A tyrosine on one of the target's helices offered its aromatic ring to the binder, in a site that also held aliphatic and positively charged side chains. The target was a PadR family transcriptional regulator from Desulfurococcus, or possibly one domain of it, and the binder was an 83-residue minibinder. All structures and shifts in binding described here were computed, and none was checked by experiment.

Target sequence: MQLDEHEVARTRLLTAPSRMLVLMHLGARRKVDFIRAGLGAGTIYYNLILLEKAGLVRKSGNEYRLTSKGRKLAEALYGFLLKAKEILGDTTLQE

Starting binder: SLDFIMKLIEGQPEEGFNPKDFKEIEKKLKEGLVQAVKEFPNASDLEIAEKVEEIVAKKIPDRQKDMLEFIMEDIMYKIEALQ

In silico complex, binder last:
């Protein structure tokens, strides 16, 4: 079972910074990768600052990469979403 | 070209940005779009968006330039996606 980037970007089971960590686990590294997944520009802007300050993400040129801490958290969050999808069938919890 | 890009600017969500800075940038984007279309009447939508970013970047403080970059990345993606 895999999660696609749009499922991750839309899940209400995680906050936006956690969604971004999972997207980065799945290969997102540039602003456009988060935009393509469906996140708003302001959400991406604010949360990349937050994630850098928390030591979970680092910027190198035009790319953002998970740190060692960020990778560990992103893997755990991805596992959580996979389990949630197995249990619920749909992780978005859309209204 | 003017109407299409204007709608993309007006459709930008404010969420995540400083509200005062976002409104300042939005105003300058609209003004820059009018200028860019006038100065480059035969340019493509993507070329116009690039000119708009260039025009606005010269008119904002350095602290707002990252915000401009994120907004323009979204607009340019949408231009490419809708062509």

The starting design, which was the first running best, met the target through Phe17 in a loop and Phe70, Glu73, Asp74 and Tyr77 on helix 4. Every change was made in the binder.

## Variant 1: positions 69 and 74

Glu69Lys reversed a charge that grazed target Lys31, and Asp74Gly removed a side chain resting on target Ile35. Predicted affinity decreased, and the pair was dropped. No reliable binding pose emerged. Repulsion between lysines or a helix loosened by glycine could have been responsible.

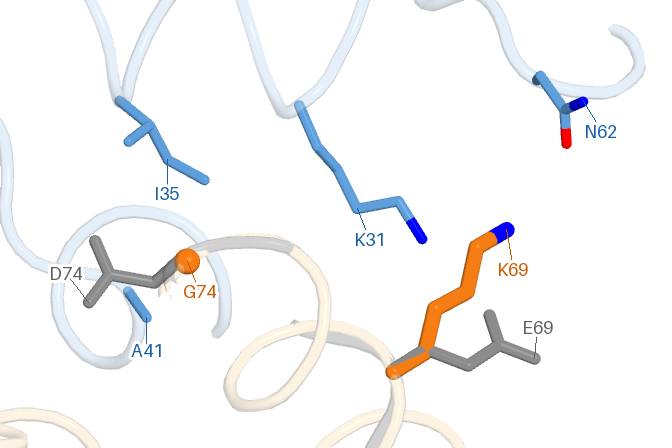
Asp74Gly and Glu69Lys overlaid on the earlier pose, with old side chains gray, new ones orange, and target Lys31, Ile35, Ala41 and Asn62 blue. Only one of the repeated predictions is pictured each time, with dashes for its possible hydrogen bonds; the discussion ignores those that don't recur across predictions.

## Variant 2: positions 17 and 77

Phe17Gln replaced a ring lying against target Ala41, Gly42 and Tyr45, while Tyr77Val replaced one against target Val32, Ile35 and Arg36. Together they were predicted to weaken binding and were discarded. The binder's placement became uncertain, perhaps through loss of nonpolar surface at either position.

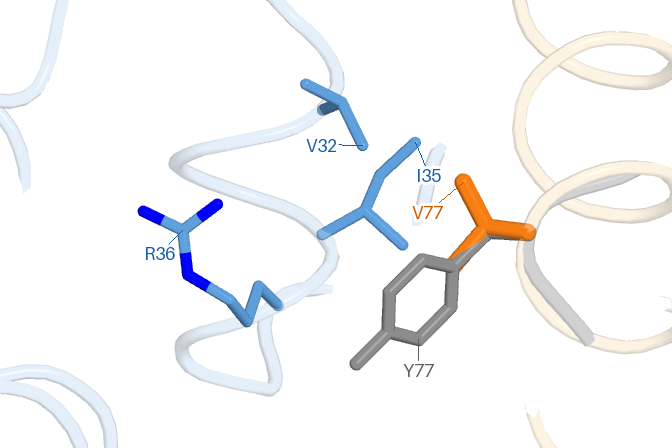
Tyr77Val on the earlier pose, beside target Val32, Ile35 and Arg36.

## Variant 3: positions 73 and 74

Glu73Trp and Asp74Trp exchanged neighboring acids for large rings. Both acids had touched target Ile35, and Glu73 also met target Val32. Predicted affinity fell, so the start remained the running best. With no dependable pose to inspect, crowding was only a plausible explanation.

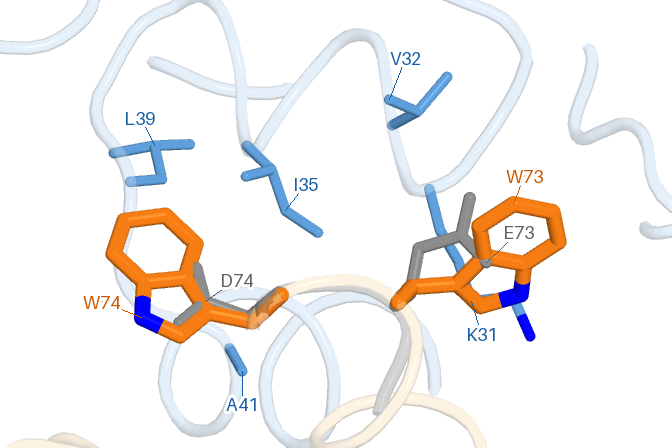
Glu73Trp and Asp74Trp on the earlier pose, near target Lys31, Val32, Ile35 and Ala41.

## Variant 4: position 70

Phe70Val shrank a helix 4 residue that contacted target Lys31, Ile44, Tyr45 and Leu48. The change was predicted to strengthen binding greatly, and this became the running best.

Valine gave up Leu48, kept the other partners and added target Ala41. Binder Asp66 now met Tyr45 and formed a salt bridge with Lys31, although binder Glu73 lost target Ile35 and binder Tyr77 lost target Val32. The smaller side chain probably let the helix settle into a better fit.

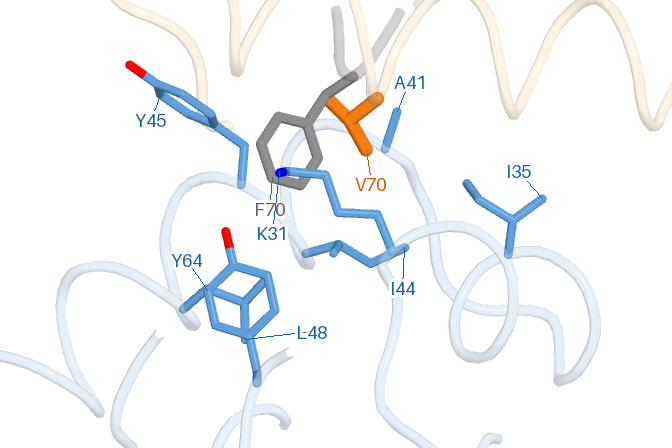
Phe70Val among target Lys31, Ala41, Ile44, Tyr45 and Leu48.

## Variant 5: positions 26 and 73

Glu26Lys altered a helix 2 residue with no persistent target contact, and Glu73Ile replaced an acid lying against target Val32. Predicted affinity increased, and both changes were carried forward.

Ile73 touched target Lys31, Val32 and Ile35, while Lys26 stayed unengaged. Isoleucine likely suited this aliphatic patch better than a carboxylate did, though neither change was tried alone.

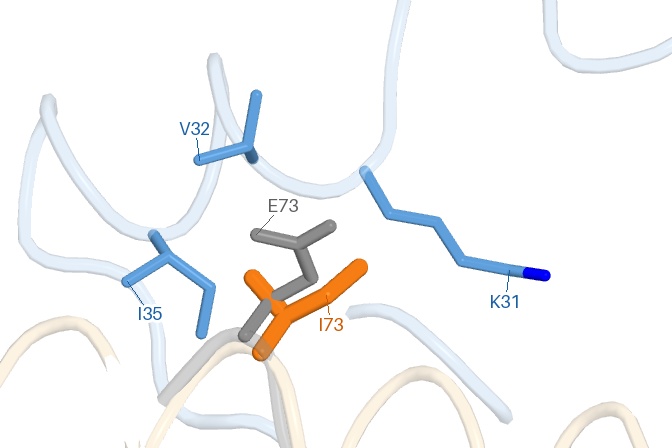
Glu73Ile with target Lys31, Val32 and Ile35.

## Variant 6: position 77

Tyr77Gln put an amide in place of the ring against target Ile35 and Arg36. Predicted affinity was essentially unchanged, and tyrosine stayed. Glutamine kept only the Ile35 contact, suggesting that the ring's contact with Arg36 added little.

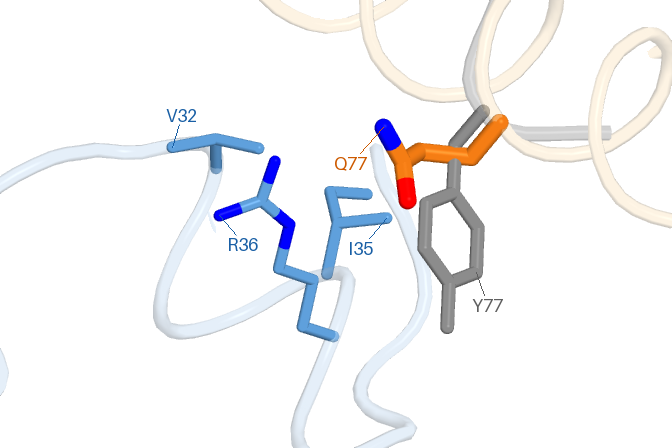
Tyr77Gln beside target Val32, Ile35 and Arg36.

## Variant 7: positions 70 and 77

Val70Trp enlarged the residue nestled against target Lys31, Ala41 and Ile44, and Tyr77Phe removed the hydroxyl from the ring against target Ile35 and Arg36. The pair was predicted to weaken binding sharply and was rejected.

Phe77 kept the same partners. Trp70 lost Ala41 but added target Ile35, Tyr45, Leu48 and Tyr64. Given the earlier advantage of valine over phenylalanine, bulk at position 70 was the likelier cause: a side chain can touch more of a target while fitting it less well.

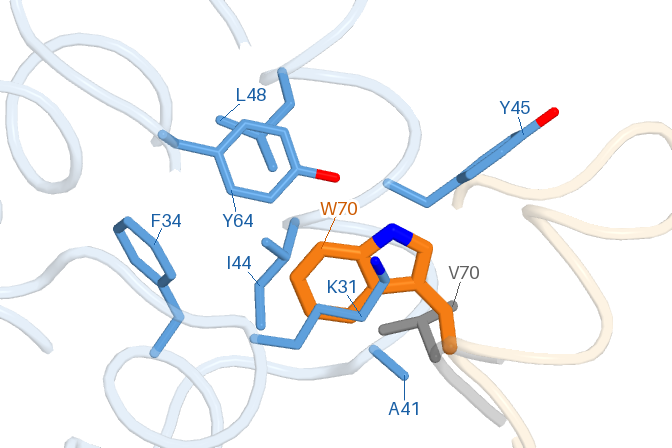
Val70Trp among target Lys31, Ala41, Ile44, Tyr45, Leu48 and Tyr64.

## Variant 8: position 16

Gly16Phe added a ring where the binder's loop skimmed target Gly42, Thr43, Tyr45 and Tyr46. A large decrease in predicted affinity followed, so glycine stayed. The binder adopted a different pose in which Phe16 made no lasting target contact. The original arrangement may have needed glycine's small size or backbone freedom.

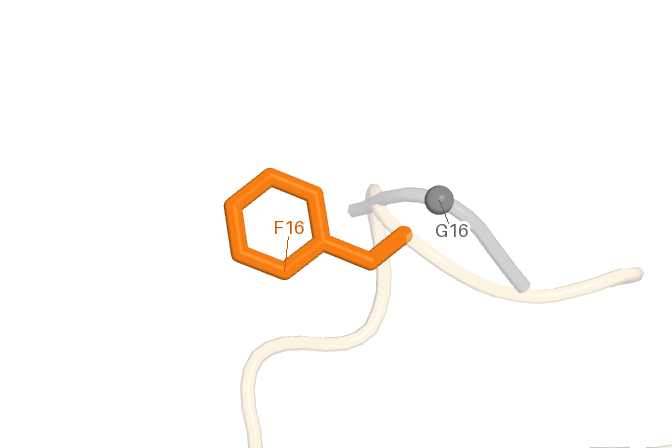
Gly16Phe with the old binder overlaid on the new pose, and no target residue close enough to draw.

## Variant 9: positions 74 and 77

Asp74Asn neutralized the acid against target Ile35, and Tyr77Gln again replaced the ring against target Ile35 and Arg36. Predicted affinity dropped steeply, and neither change was kept.

The complex could not be modelled reliably. Because Tyr77Gln alone had been tolerated in the same design, the comparison pointed to Asp74Asn. The negative charge may have mattered near this basic site, since contact with Ile35 did not explain the loss.

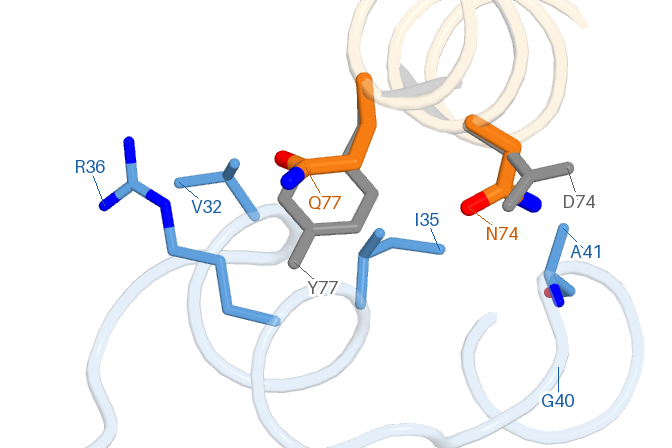
Asp74Asn and Tyr77Gln on the earlier pose, near target Val32, Ile35, Arg36 and Ala41.

## Variant 10: positions 15 and 66

Glu15Leu changed a loop residue that brushed target Gly42 and Thr43. Asp66Phe removed a helix 4 acid that leaned on target Tyr45 and formed salt bridges with target Lys31 and Lys59. Binding was predicted to weaken greatly, leaving the running best in place. No convincing pose was found. Losing the salt bridges was a likely cause, although Glu15Leu could have contributed.

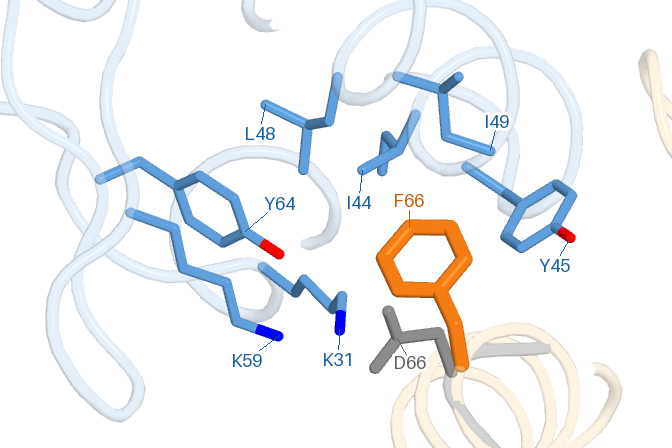
Asp66Phe on the earlier pose, near target Lys31, Tyr45, Lys59 and Tyr64.

## Variant 11: positions 18 and 69

Asn18Pro changed a loop residue without a regular target partner, and Glu69Gln neutralized an acid that by now formed a salt bridge with target Lys31. The pair was predicted to strengthen binding and entered the running best.

Pro18 lay against target Tyr45, and Gln69 hydrogen-bonded to target Lys31 and Asn62. Proline can stiffen a loop and sits well on aromatic rings, while an amide can both donate and accept hydrogen bonds. Either change, or both, may have helped.

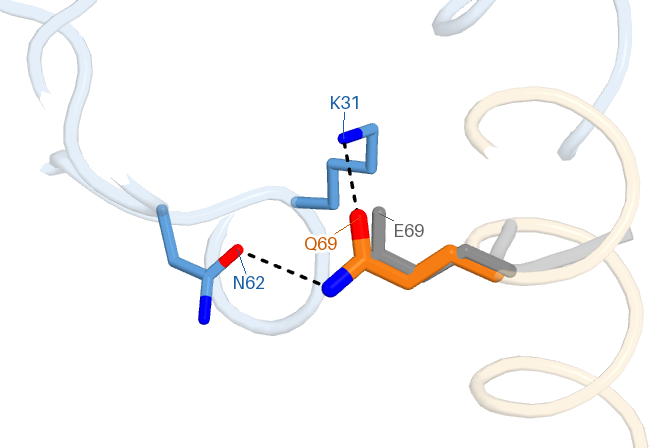
Glu69Gln with target Lys31 and Asn62.

## Variant 12: positions 66 and 74

Asp66His replaced the acid engaging target Lys31, Lys59 and Tyr45, and Asp74Leu replaced the one now touching target Ile35 and Ala41. Predicted affinity decreased markedly, and both aspartates were retained. The binder had no trustworthy placement, but the result fit a need for negative charge at one or both positions.

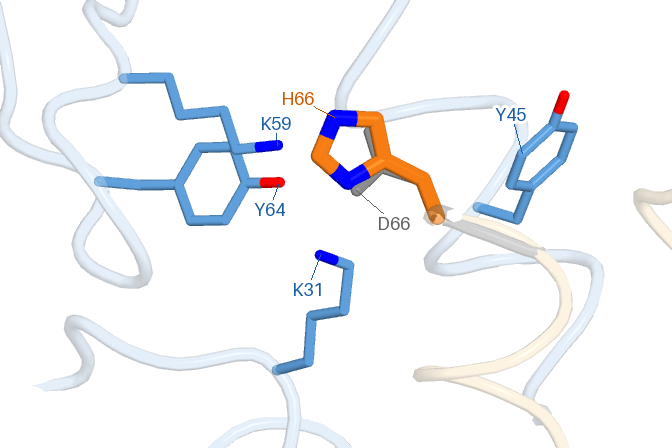
Asp66His on the earlier pose, near target Lys31, Tyr45, Lys59 and Tyr64.

## Variant 13: position 82

Leu82Ala trimmed a residue near the end of helix 4 that had no sustained target contact. Predicted affinity held about level, and leucine was kept. Alanine was equally unengaged, which probably explained the tolerance.

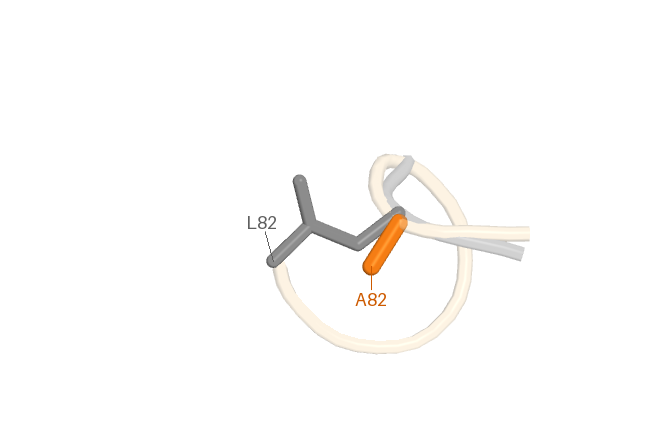
Leu82Ala, with no target residue near enough to show.

## Variant 14: position 25

Ile25Val shortened a helix 2 side chain outside the interface. It made no appreciable difference to predicted binding and was not adopted. Valine found no target partner either, and the fold presumably accommodated so conservative a change.

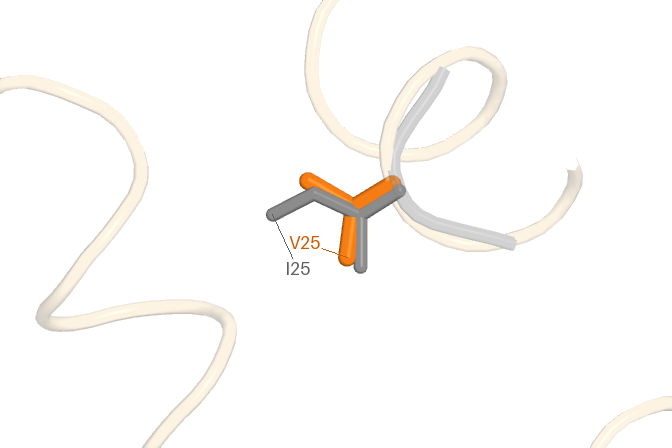
Ile25Val, with no target residue within drawing range.

## Variant 15: position 69

Gln69Asp put a short acid in place of the amide bonded to target Lys31 and Asn62. Predicted affinity stayed about the same, so glutamine remained. Aspartate formed a salt bridge with Lys31, which may have offset the lost hydrogen bonds.

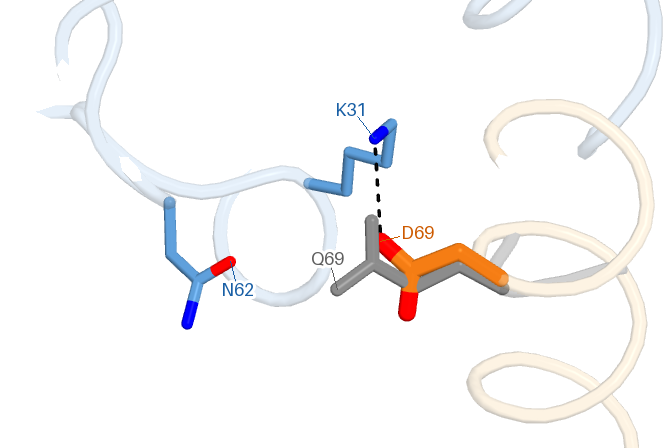
Gln69Asp beside target Lys31 and Asn62.

## Variant 16: positions 66 and 77

Asp66Val removed the acid contacting target Lys31, Lys59 and Tyr45, while Tyr77Gln removed the ring against target Ile35 and Arg36. The combination was predicted to weaken binding severely and was set aside. Its pose was unresolved. Since Tyr77Gln had been tolerated in an earlier design, the lost salt bridges were the likelier cause.

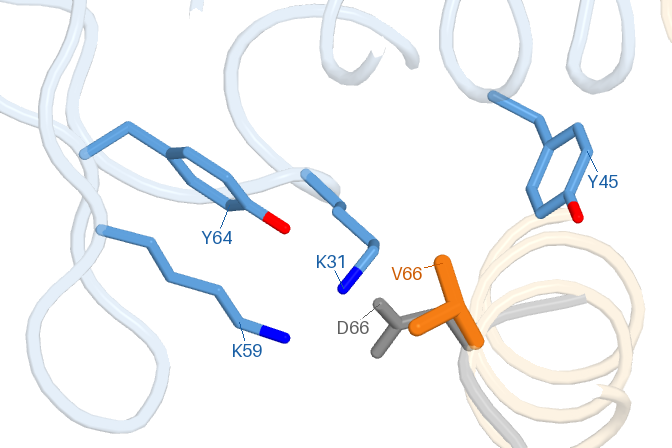
Asp66Val on the earlier pose, near target Lys31, Tyr45, Lys59 and Tyr64.

## What the predictions favored

The best design overall was variant 11, with predicted affinity far above the start. It carried Asn18Pro, Glu26Lys, Glu69Gln, Phe70Val and Glu73Ile.

Its sequence: SLDFIMKLIEGQPEEGFPPKDFKEIKKKLKEGLVQAVKEFPNASDLEIAEKVEEIVAKKIPDRQKDMLQVIMIDIMYKIEALQ

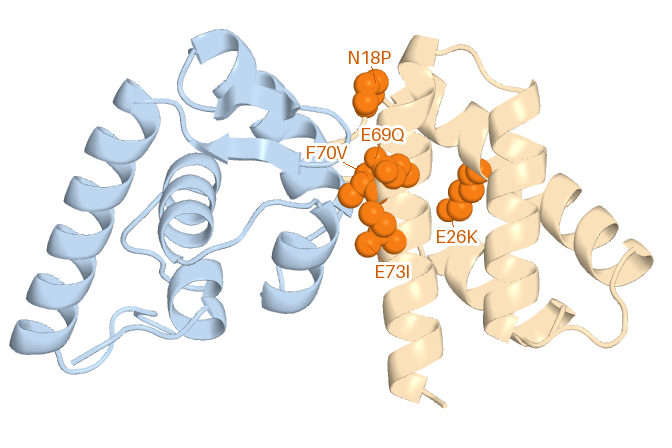
The whole final complex, with the target pale blue, the binder pale orange and side chains that differ from the start as orange spheres.

Helix 4 carried most of the modelled interface. The clearest preference was for a compact nonpolar side chain at binder position 70, where valine met target Lys31, Ala41 and Ile44. Paired changes also favored aspartate at 66 between target Lys31 and Lys59, isoleucine at 73 against target Val32 and Ile35, and aspartate at 74. Position 69 accepted glutamine or aspartate, and position 77 tyrosine or glutamine.

Around target Tyr45, the favored design placed nonpolar Phe17, Pro18 and Met67, though their separate contributions were untested, and kept glycine at 16. The predictions argued against large rings at binder positions 16 and 70 and, with the caution owed to paired changes, against giving up the aspartate at either 66 or 74.